Notebook: sequence edits to a nanobody against a YCII-related protein

The target is the YCII-related domain-containing protein from Corallococcus, possibly one domain of it; the binder is a nanobody (VHH).

Target sequence: MSTDGTYLAVFLSNKMSPRWRAWYAMSDDERRAKDEEGFSALRAWDEKHRDVIVYEGGPLGKTKRTSPDGVADVVNELTVFVVVRAPSHEAAAKLFENHPHFTIFPCDAVDVMPLLSGLPKA

Starting binder, the first parent sequence: QVQLQESGGGLVQAGGSLRLSCAASGTISSNSPMGWYRQAPGKEREFVATIRNPDNTNYADSVKGRFTISRDNAKNTVYLQMNSLKPEDTAVYYCAVDNDDDIYKPYWGQGTQVTVSS

Predicted structure:
């Protein structure tokens, strides 16, 4: 199955990085101001791209990892996700240029990947 | 819900040592980043040290070689061994844990005072 023009965007964060250490060091007043600026910018981004957002997504919480060894509590770098529609992979990736999650909030990057087709047809 | 309690602060002579502890209540992933920050009067809070595991630690340049961060996952506790203390190390030391309950907000302790006399 080919892609149907939908893409998963996952924001990534190394929470031990210099960006995150600077974020944690902010005063409460500075953080509050950044929160206000950031949430306003996120709302603006969402409104601008309303027509291409397939699933709003949002912040990701704690991780349980299931493997052949069972279920474990782990920490990964996956921070926020959204699903979008775009005419190409390049166009999908360009939607996230200058995104508030890394221009105001300290996320390091966003990975944009096509959603591949589901189960094979009988 | 995670609550953090620092201990081990106090008054110490320049050149001396202190060991700070931070005990966490609640469930913490064994690889959740934990760290120490400090704030002196009239100054901005600054990064001191952070740890995920023994092979993944970071230190501020001002404390490298003098401070050692470690953690004991069985006790949900992070430690800061502070050697060769200087008057400029005087500050309130805060423990922080990122447990992914809020993507931009870690848990903070109440702080413990470290005072280094000349």
């Amino acid at each position: 199955m080919s892609t149907d023009g939908t893409y998963l965007a996952v924001f990534l964060s190394n929470k031990m990085s210099p960006r995150w250490r600077a974020w944690y060091a902010m005063s409460d007043d500075e953080r509050r101001a950044k929160d206000e600026e950031g949430f306003s910018a996120l709302r603006a981004w969402d409104e601008k791209h309303r027509d291409v957002i397939v699933y709003e997504g949002g912040p990701l919480g704690k991780t349980k990892r299931t493997s052949p060894d069972g279920v474990a509590d782990v920490v990964n770098e996956l921070t926020v996700f959204v699903v979008v529609r775009a005419p190409s992979h390049e166009a999908a990736a360009k939607l996230f240029e200058n995104h508030p999650h890394f221009t105001i909030f300290p996320c390091d990057a966003v990975d944009v990947m096509p959603l591949l087709s589901g189960l094979p047809k009988a | 819900q995670v609550q953090l309690q620092e201990s081990g602060g106090g008054l110490v002579q320049a050149g001396g040592s202190l060991r700070l502890s931070c005990a966490a209540s609640g469930t913490i992933s064994s690889n959740s980043p934990m760290g120490w920050y400090r704030q002196a009067p009239g100054k901005e809070r600054e990064f001191v040290a952070t740890i995920r595991n023994p092979d993944n630690t970071n230190y501020a340049d001002s404390v490298k070689g003098r401070f050692t961060i470690s953690r004991d996952n069985a006790k949900n506790t992070v430690y800061l061994q502070m050697n060769s203390l200087k008057p400029e190390d005087t500050a309130v030391y805060y423990c922080a844990v990122d447990n992914d309950d809020d993507i931009y907000k870690p848990y903070w302790g109440q702080g413990t005072q470290v005072t280094v006399s000349s």

Every structure and every binding outcome described here was computed, and none was measured at the bench.

1. The edit was N to H at position 31, in CDR1 of the binder. In the parent sequence, N31 packed against target residues V74 and V75, and its side chain hydrogen-bonded to the backbone of V75. Predicted affinity was essentially unchanged, so the parent sequence stayed. H31 kept its packing on V75 but lost V74 and the hydrogen bond. The inference is that this polar contact contributed little to the predicted binding.

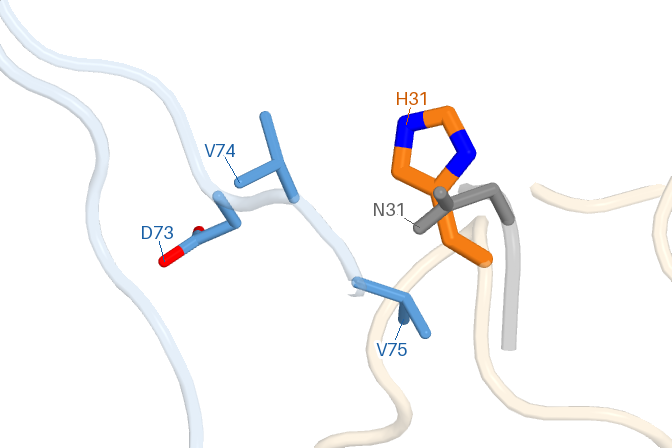
Close-up of the N to H edit at binder position 31, with the old side chain in gray, the new one in orange and target residues D73, V74 and V75 in blue. Dashes in these pictures mark polar contacts in a single prediction; the text counts only contacts that most of the models share.

2. Three edits were made together: I to V at position 51 and N to I at position 56, both in CDR2, and P to A at position 106 in CDR3. I51 had only a slight contact with target M16, N56 packed on M16, and P106 packed on target Y24. The trio was predicted to bind about as well as the parent sequence, which was kept. V51 still grazed M16, I56 touched it less than N56 had, and A106 stayed against Y24. Elsewhere, N31 lost its hydrogen bond to the V75 backbone. The small A106 was apparently enough to keep the Y24 contact, though the separate effects are unknown.

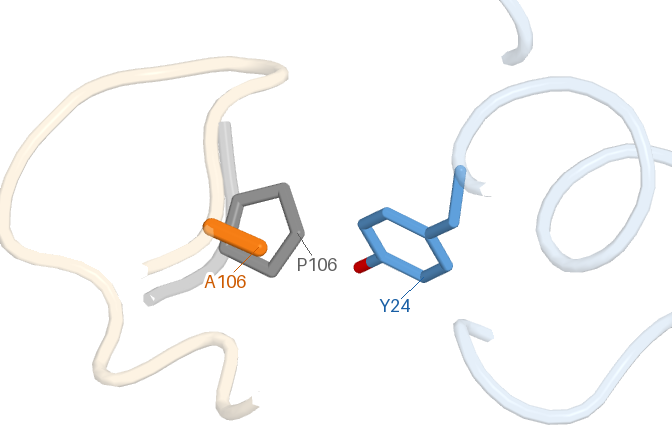
Close-up of the P to A edit at binder position 106, with target residue Y24.

3. This step combined N to K at position 31 (CDR1), I to N at position 51 (CDR2) and I to Q at position 103 (CDR3). N31 packed on V74 and V75 and held the V75 backbone, I51 grazed M16, and I103 packed its greasy side chain on target P59 and T79. The combination was predicted to weaken binding greatly, and the parent sequence stood. The model gave no reliable placement of the binder, so there are no new contacts to read. One plausible factor is the polar Q103 replacing a hydrophobic side chain, but the three edits cannot be separated.

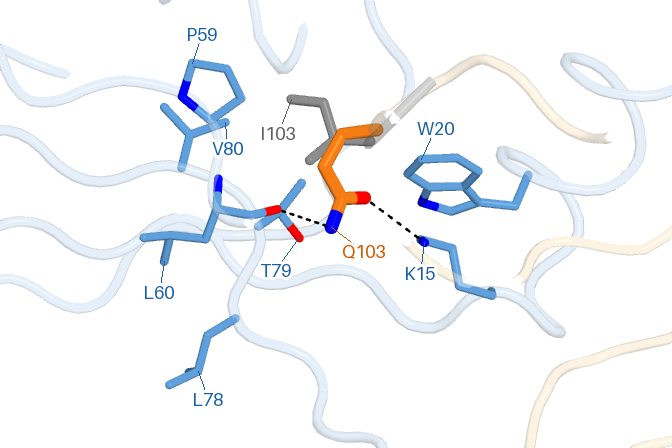
Close-up of the I to Q edit at binder position 103, with target residues K15, W20, P59, L60, L78, T79 and V80.

4. The edit was N to L at position 31 in CDR1, where N31 packed on V74 and V75 and its side chain hydrogen-bonded to the V75 backbone. This single change was predicted to strengthen binding, and it became the new parent sequence. L31 packed on D73, V74 and V75. Around it, S29 gained packing on K62, R52 gained V75, and the backbone of N99 hydrogen-bonded to K62, while P33 lost its packing on M16 and D100 its packing on K62. The likely reason is that a hydrophobic side chain suits the two valines better than a polar one.

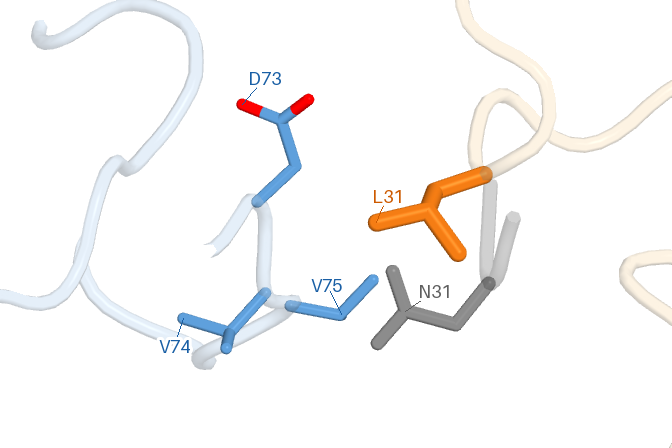
Close-up of the N to L edit at binder position 31, with target residues D73, V74 and V75.

5. The edits were R to W at position 52 (CDR2), D to W at position 98 and N to D at position 99 (both CDR3). R52 packed on M16 and V75. D98 packed on K15 and Y24, formed a salt bridge with K15 and hydrogen-bonded to Y24, while N99 used its backbone to hydrogen-bond to K62. Predicted affinity fell sharply, and the parent sequence was retained. No dependable interface was modelled. Two bulky tryptophans may have been hard to accommodate, but nothing here shows which edit mattered.

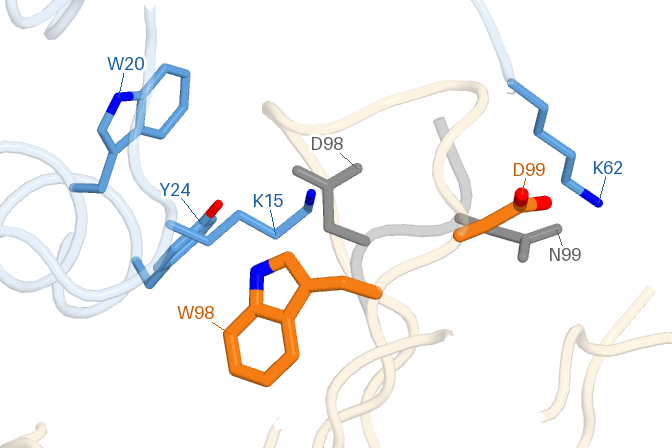
Close-up of the D to W edit at position 98 and the N to D edit at position 99, with target residues K15, W20, Y24 and K62.

6. The edit was T to L at position 57, in CDR2, where T57 made only a marginal contact with M16. Predicted affinity held level, and the parent sequence did not change. L57 touched M16 just as lightly. With so little contact before or after, the side chain's character probably matters little here.

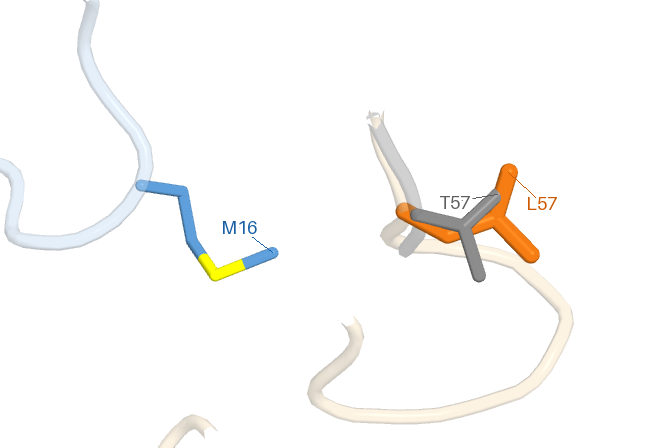
Close-up of the T to L edit at binder position 57, with target residue M16.

7. The edit was D to Y at position 98 in CDR3. D98 packed on K15 and Y24, with a salt bridge to K15 and a hydrogen bond to Y24. Alone, this edit was predicted to weaken binding, so D98 remained in the parent sequence. Y98 packed on and hydrogen-bonded to K15 but lost Y24. P33 regained M16 and D100 regained K62, while S29 lost K62, L31 lost D73 and R52 lost V75. The much larger side chain may have disturbed the local fit.

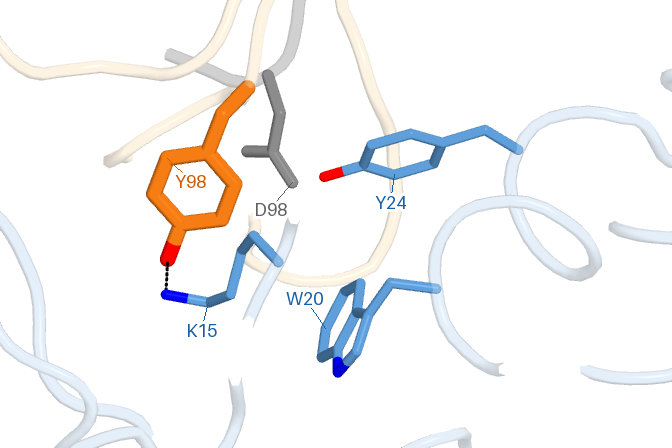
Close-up of the D to Y edit at binder position 98, with target residues K15, W20 and Y24.

8. The edits were S to K at position 29 and P to A at position 33, both in CDR1, and I to N at position 103 in CDR3. S29 packed on K62, P33 lay close to K15 and M16 with little real contact, and I103 packed on P59 and T79. The trio was predicted to bind far more weakly, and the parent sequence stayed in place. Its modelled interface was too uncertain to interpret. Placing polar N103 where a hydrophobic residue had packed may have contributed, as may either other edit.

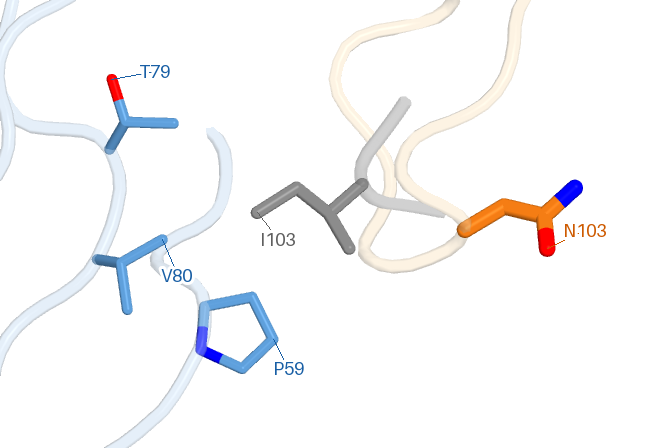
Close-up of the I to N edit at position 103, the variant laid onto the earlier design's pose, with target residues P59, T79 and V80.

9. Three CDR3 edits came together: I to K at position 103, Y to W at position 104 and P to M at position 106. I103 packed on P59 and T79, and P106 on Y24. Y104 packed on W20, W23, H101, F105, P106 and C107 of the target; its backbone hydrogen-bonded to W23 and its side chain to H101. A large loss of affinity was predicted, and the parent sequence was unchanged. Again no trustworthy arrangement emerged. A charged K103 seems poorly matched to a hydrophobic contact, but the blame cannot be assigned.

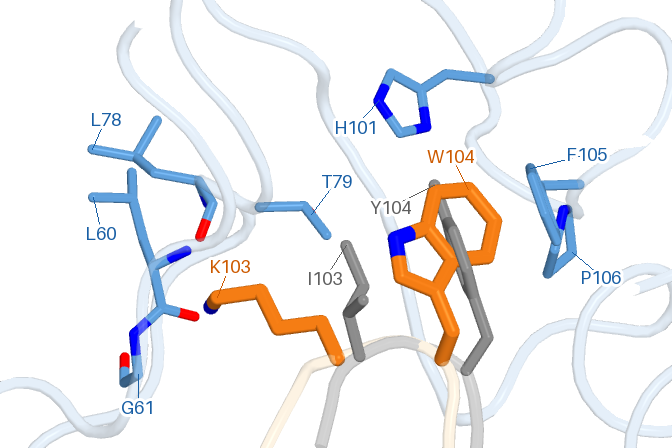
Close-up of the Y to W edit at position 104 and the I to K edit at position 103, the variant laid onto the earlier design's pose, with target residues L60, G61, L78, T79, H101, F105 and P106.

10. The edits were R to S at position 52 and N to I at position 58, both in CDR2, with P to A at position 106 in CDR3. R52 packed on M16 and V75, N58 on target R21, and P106 on Y24. Together they were predicted to strengthen binding, and all three entered the new parent sequence. S52 kept M16, I58 packed on M16 instead of R21, and A106 kept Y24. The side chain of R45 now hydrogen-bonded to the backbones of A25 and M26 but no longer packed on A25; D100 gained K62, S29 lost K62 and L31 lost D73. Hydrophobic I58 beside M16 is a plausible contributor, not an isolated cause.

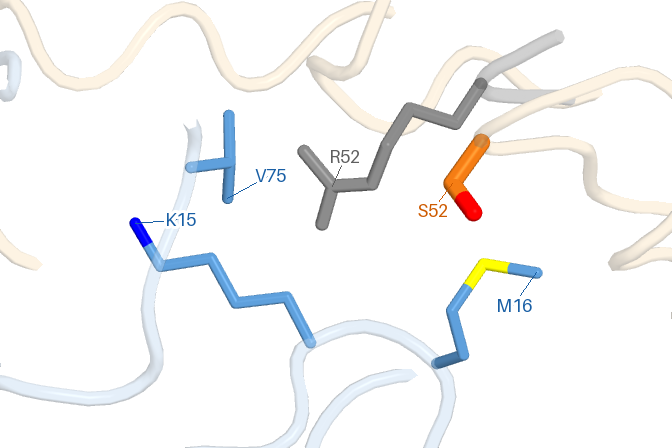
Close-up of the R to S edit at binder position 52, with target residues K15, M16 and V75.

11. The edits were S to V at position 32 (CDR1), N to L at position 56 (CDR2) and I to L at position 103 (CDR3). S32 barely met V75, N56 had slight contact with M16, and I103 packed on P59 and T79. Predicted affinity decreased, and the parent sequence was kept. V32 was no closer to V75, L56 packed on M16, and L103 packed on P59 and V80 rather than T79. The backbone of N99 also gained a hydrogen bond to K62. These contacts do not explain the loss.

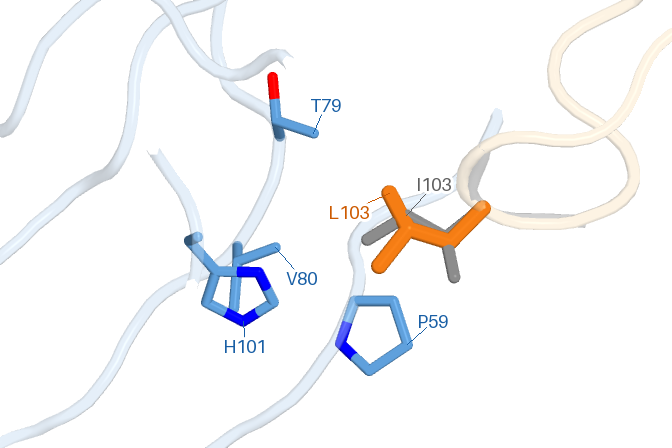
Close-up of the I to L edit at binder position 103, with target residues P59, T79, V80 and H101.

12. The edits were T to I at position 57 (CDR2), Y to W at position 104 and K to S at position 105 (both CDR3). T57 grazed M16 and K105 sat near R31 with little contact. Y104 packed on W20, W23, H101, F105, P106 and C107, with a backbone hydrogen bond to W23 and a side-chain one to H101. The set was predicted to weaken binding severely, leaving the parent sequence as it was. W104 kept that packing, added T79 and V80, and kept the W23 bond, but lost the one to H101. I57 had no steady contact and S105 only brushed Y24. R45 lost its bond to the A25 backbone, D98 its packing on Y24, and D100 its salt bridge with K15. The missing H101 bond may be part of the reason.

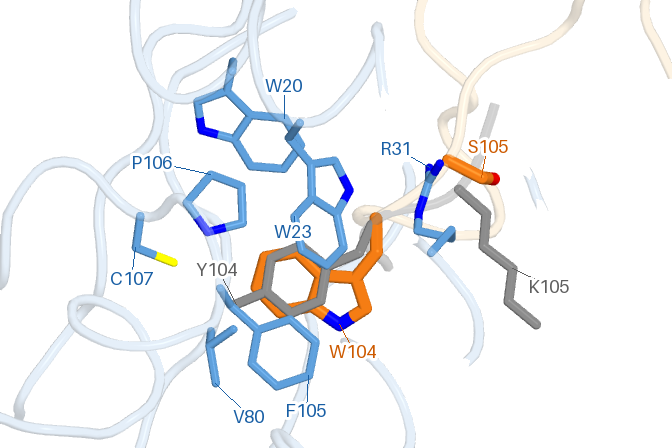
Close-up of the Y to W edit at position 104 and the K to S edit at position 105, with target residues W20, W23, R31, V80, F105, P106 and C107.

13. The edits were T to I at position 57, Y to M at position 104 and K to D at position 105. The old residues made the contacts just described: T57 near M16, Y104 among the aromatic residues and H101, K105 near R31. Predicted affinity again dropped greatly, and the parent sequence remained. The binder shifted on the target. M104 packed only on W20, W23, F105 and P106, with neither hydrogen bond; I57 had no lasting contact, and D105 just reached K15 and Y24. D101 gained K62, but R45 came near like-charged R31 and lost the A25 backbone, L31 lost V75, and D98 lost its hydrogen bond to Y24. Methionine lacks tyrosine's ring and hydroxyl, a likely but not isolated handicap.

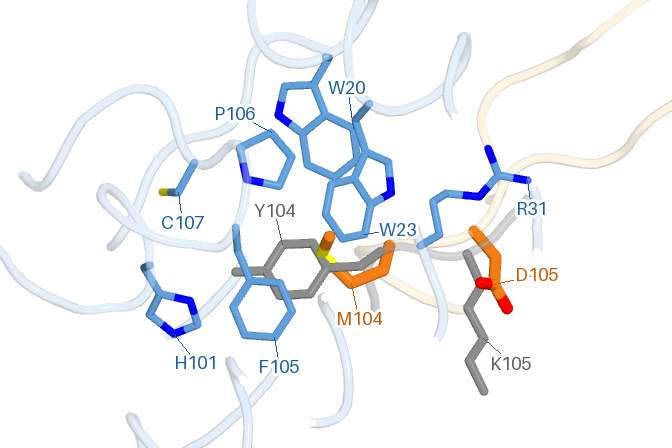
Close-up of the Y to M edit at position 104 and the K to D edit at position 105, with target residues W20, W23, R31, H101, F105, P106 and C107.

14. Three CDR3 edits were combined: D to P at position 98, D to E at position 100 and K to N at position 105. D98 packed on K15 and Y24, with a salt bridge to K15 and a hydrogen bond to Y24; D100 also paired with K15 and packed on K62; K105 was near R31. The trio was predicted to strengthen binding and became the new parent sequence. P98 packed on K15 alone, E100 packed on K62 and joined it backbone to backbone, and N105 hydrogen-bonded to R31. Both K15 salt bridges were gone, as was R45's bond to the A25 backbone. Replacing a positive charge near R31 with a neutral polar group may have helped, though the edits were not separated.

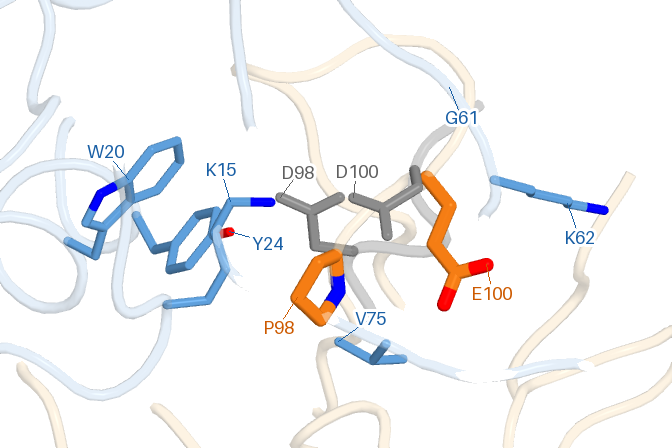
Close-up of the D to E edit at position 100 and the D to P edit at position 98, with target residues K15, W20, Y24, G61, K62 and V75.

15. The edit was Y to F at position 104. Y104 still packed on W20, W23, H101, F105, P106 and C107 and hydrogen-bonded to H101, and its backbone now bonded to both W23 and R31. This lone edit was predicted to weaken binding, so Y104 stayed in the parent sequence. F104 gained T79 and V80 but lost H101 entirely, along with the backbone bond to R31. R45 regained the A25 backbone, P98 gained Y24, and I103 exchanged P59 for W20. Because phenylalanine has no hydroxyl, the lost H101 bond is the likely reason.

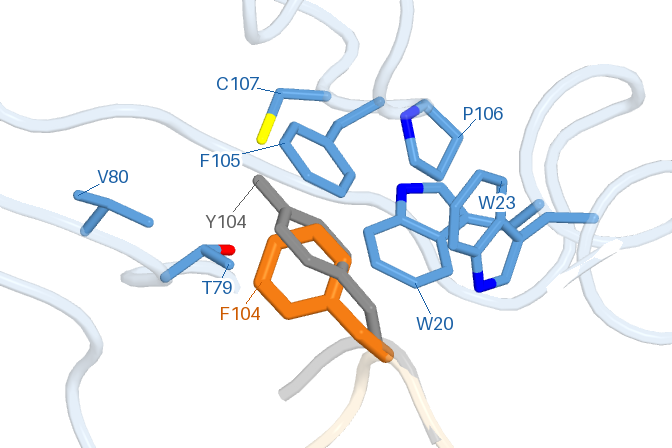
Close-up of the Y to F edit at binder position 104, with target residues W20, W23, T79, V80, F105, P106 and C107.

16. The edit was I to Y at position 51 in CDR2, where I51 had a minor contact with M16. No meaningful change in affinity was predicted, and the parent sequence was left alone. Y51 also touched M16 only lightly. The larger aromatic side chain apparently found nothing more to hold.

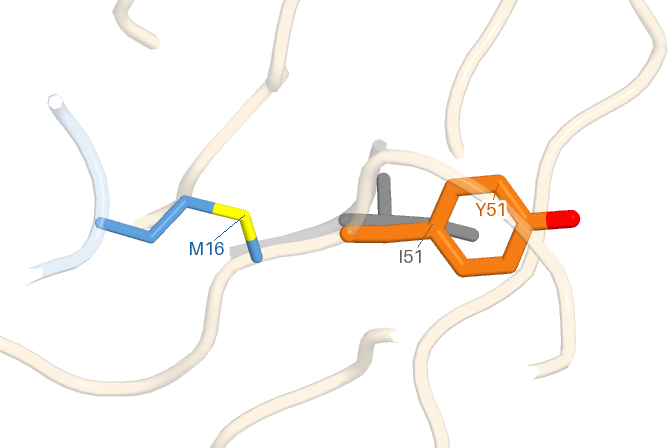
Close-up of the I to Y edit at binder position 51, with target residue M16.

17. Three CDR3 edits came together: D to N at position 101, I to A at position 103 and Y to K at position 104. D101 packed on K62 and formed a salt bridge with it, I103 packed on P59 and T79, and Y104 held its aromatic site and hydrogen bonds. The set was predicted to weaken binding drastically, and the parent sequence was not replaced. N101 had no steady contact, A103 only brushed Y24, K104 only neared Y24 and R31, and N105 lost R31. Losing a charge pair, a hydrophobic contact and an aromatic ring together probably left too little, though their shares are unknown.

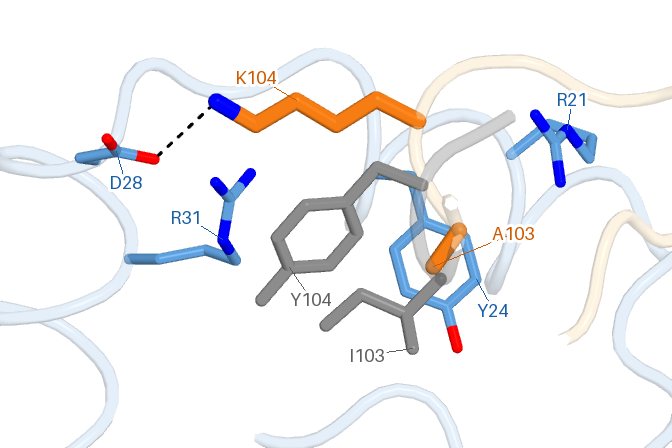
Close-up of the Y to K edit at position 104 and the I to A edit at position 103, the old binder laid onto the new pose, with target residues R21, Y24, D28 and R31.

18. The edit was Y to A at position 104, removing the side chain that packed on W20, W23, H101, F105, P106 and C107 and bonded to H101. Predicted affinity decreased greatly, and the parent sequence held. The binder settled in a different position, where A104 had only a backbone hydrogen bond to R21. Alanine is probably too small to replace the tyrosine's broad packing.

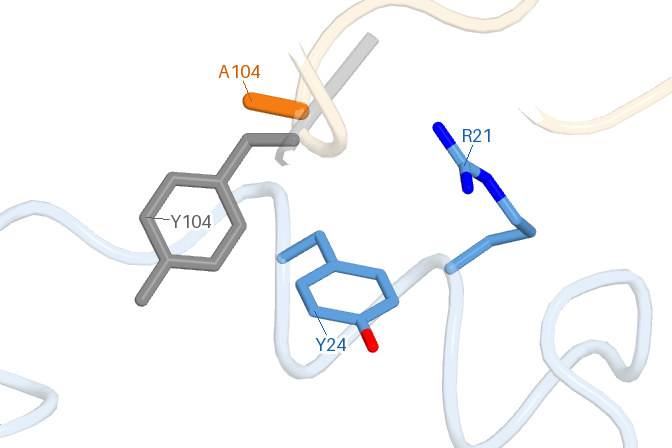
Close-up of the Y to A edit at position 104, the old binder laid onto the new pose, with target residues R21 and Y24.

The best design overall was the parent sequence set at step 14. It carries N31L, R52S, N58I, D98P, D100E, K105N and P106A, and is predicted to bind far more strongly than the starting binder.

Final binder sequence: QVQLQESGGGLVQAGGSLRLSCAASGTISSLSPMGWYRQAPGKEREFVATISNPDNTIYADSVKGRFTISRDNAKNTVYLQMNSLKPEDTAVYYCAVPNEDDIYNAYWGQGTQVTVSS

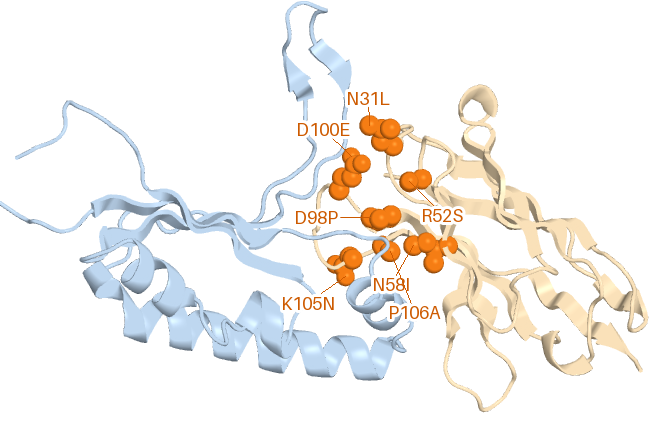
The whole final complex, with the target in pale blue, the binder in pale orange and the side chains that differ from the start as orange spheres.

What the predictions favor is, first, a tyrosine at position 104. It fills a site formed by W20, W23, H101, F105, P106 and C107, and needs both its ring and its hydroxyl: F alone was worse and A alone far worse, while W, M and K appeared only in groups that did far worse. Position 103 seems to want isoleucine against P59 and T79. Q, N, K, A and L all came in losing groups, so that lesson is likely rather than proven.

At position 31, leucine suits V74 and V75; histidine was merely neutral. Around M16, positions 51 and 57 tolerated several side chains, and S52 with I58 belonged to an improving group. A small alanine at position 106 is enough to meet Y24.

Near K62, D101 offers a matching charge and E100 packs well. An acid at position 98 is not essential, since P98 was part of an improving group, but tyrosine there was worse. N105 appears to suit R31. The main things to avoid are shrinking or replacing Y104 and putting polar or charged side chains at position 103.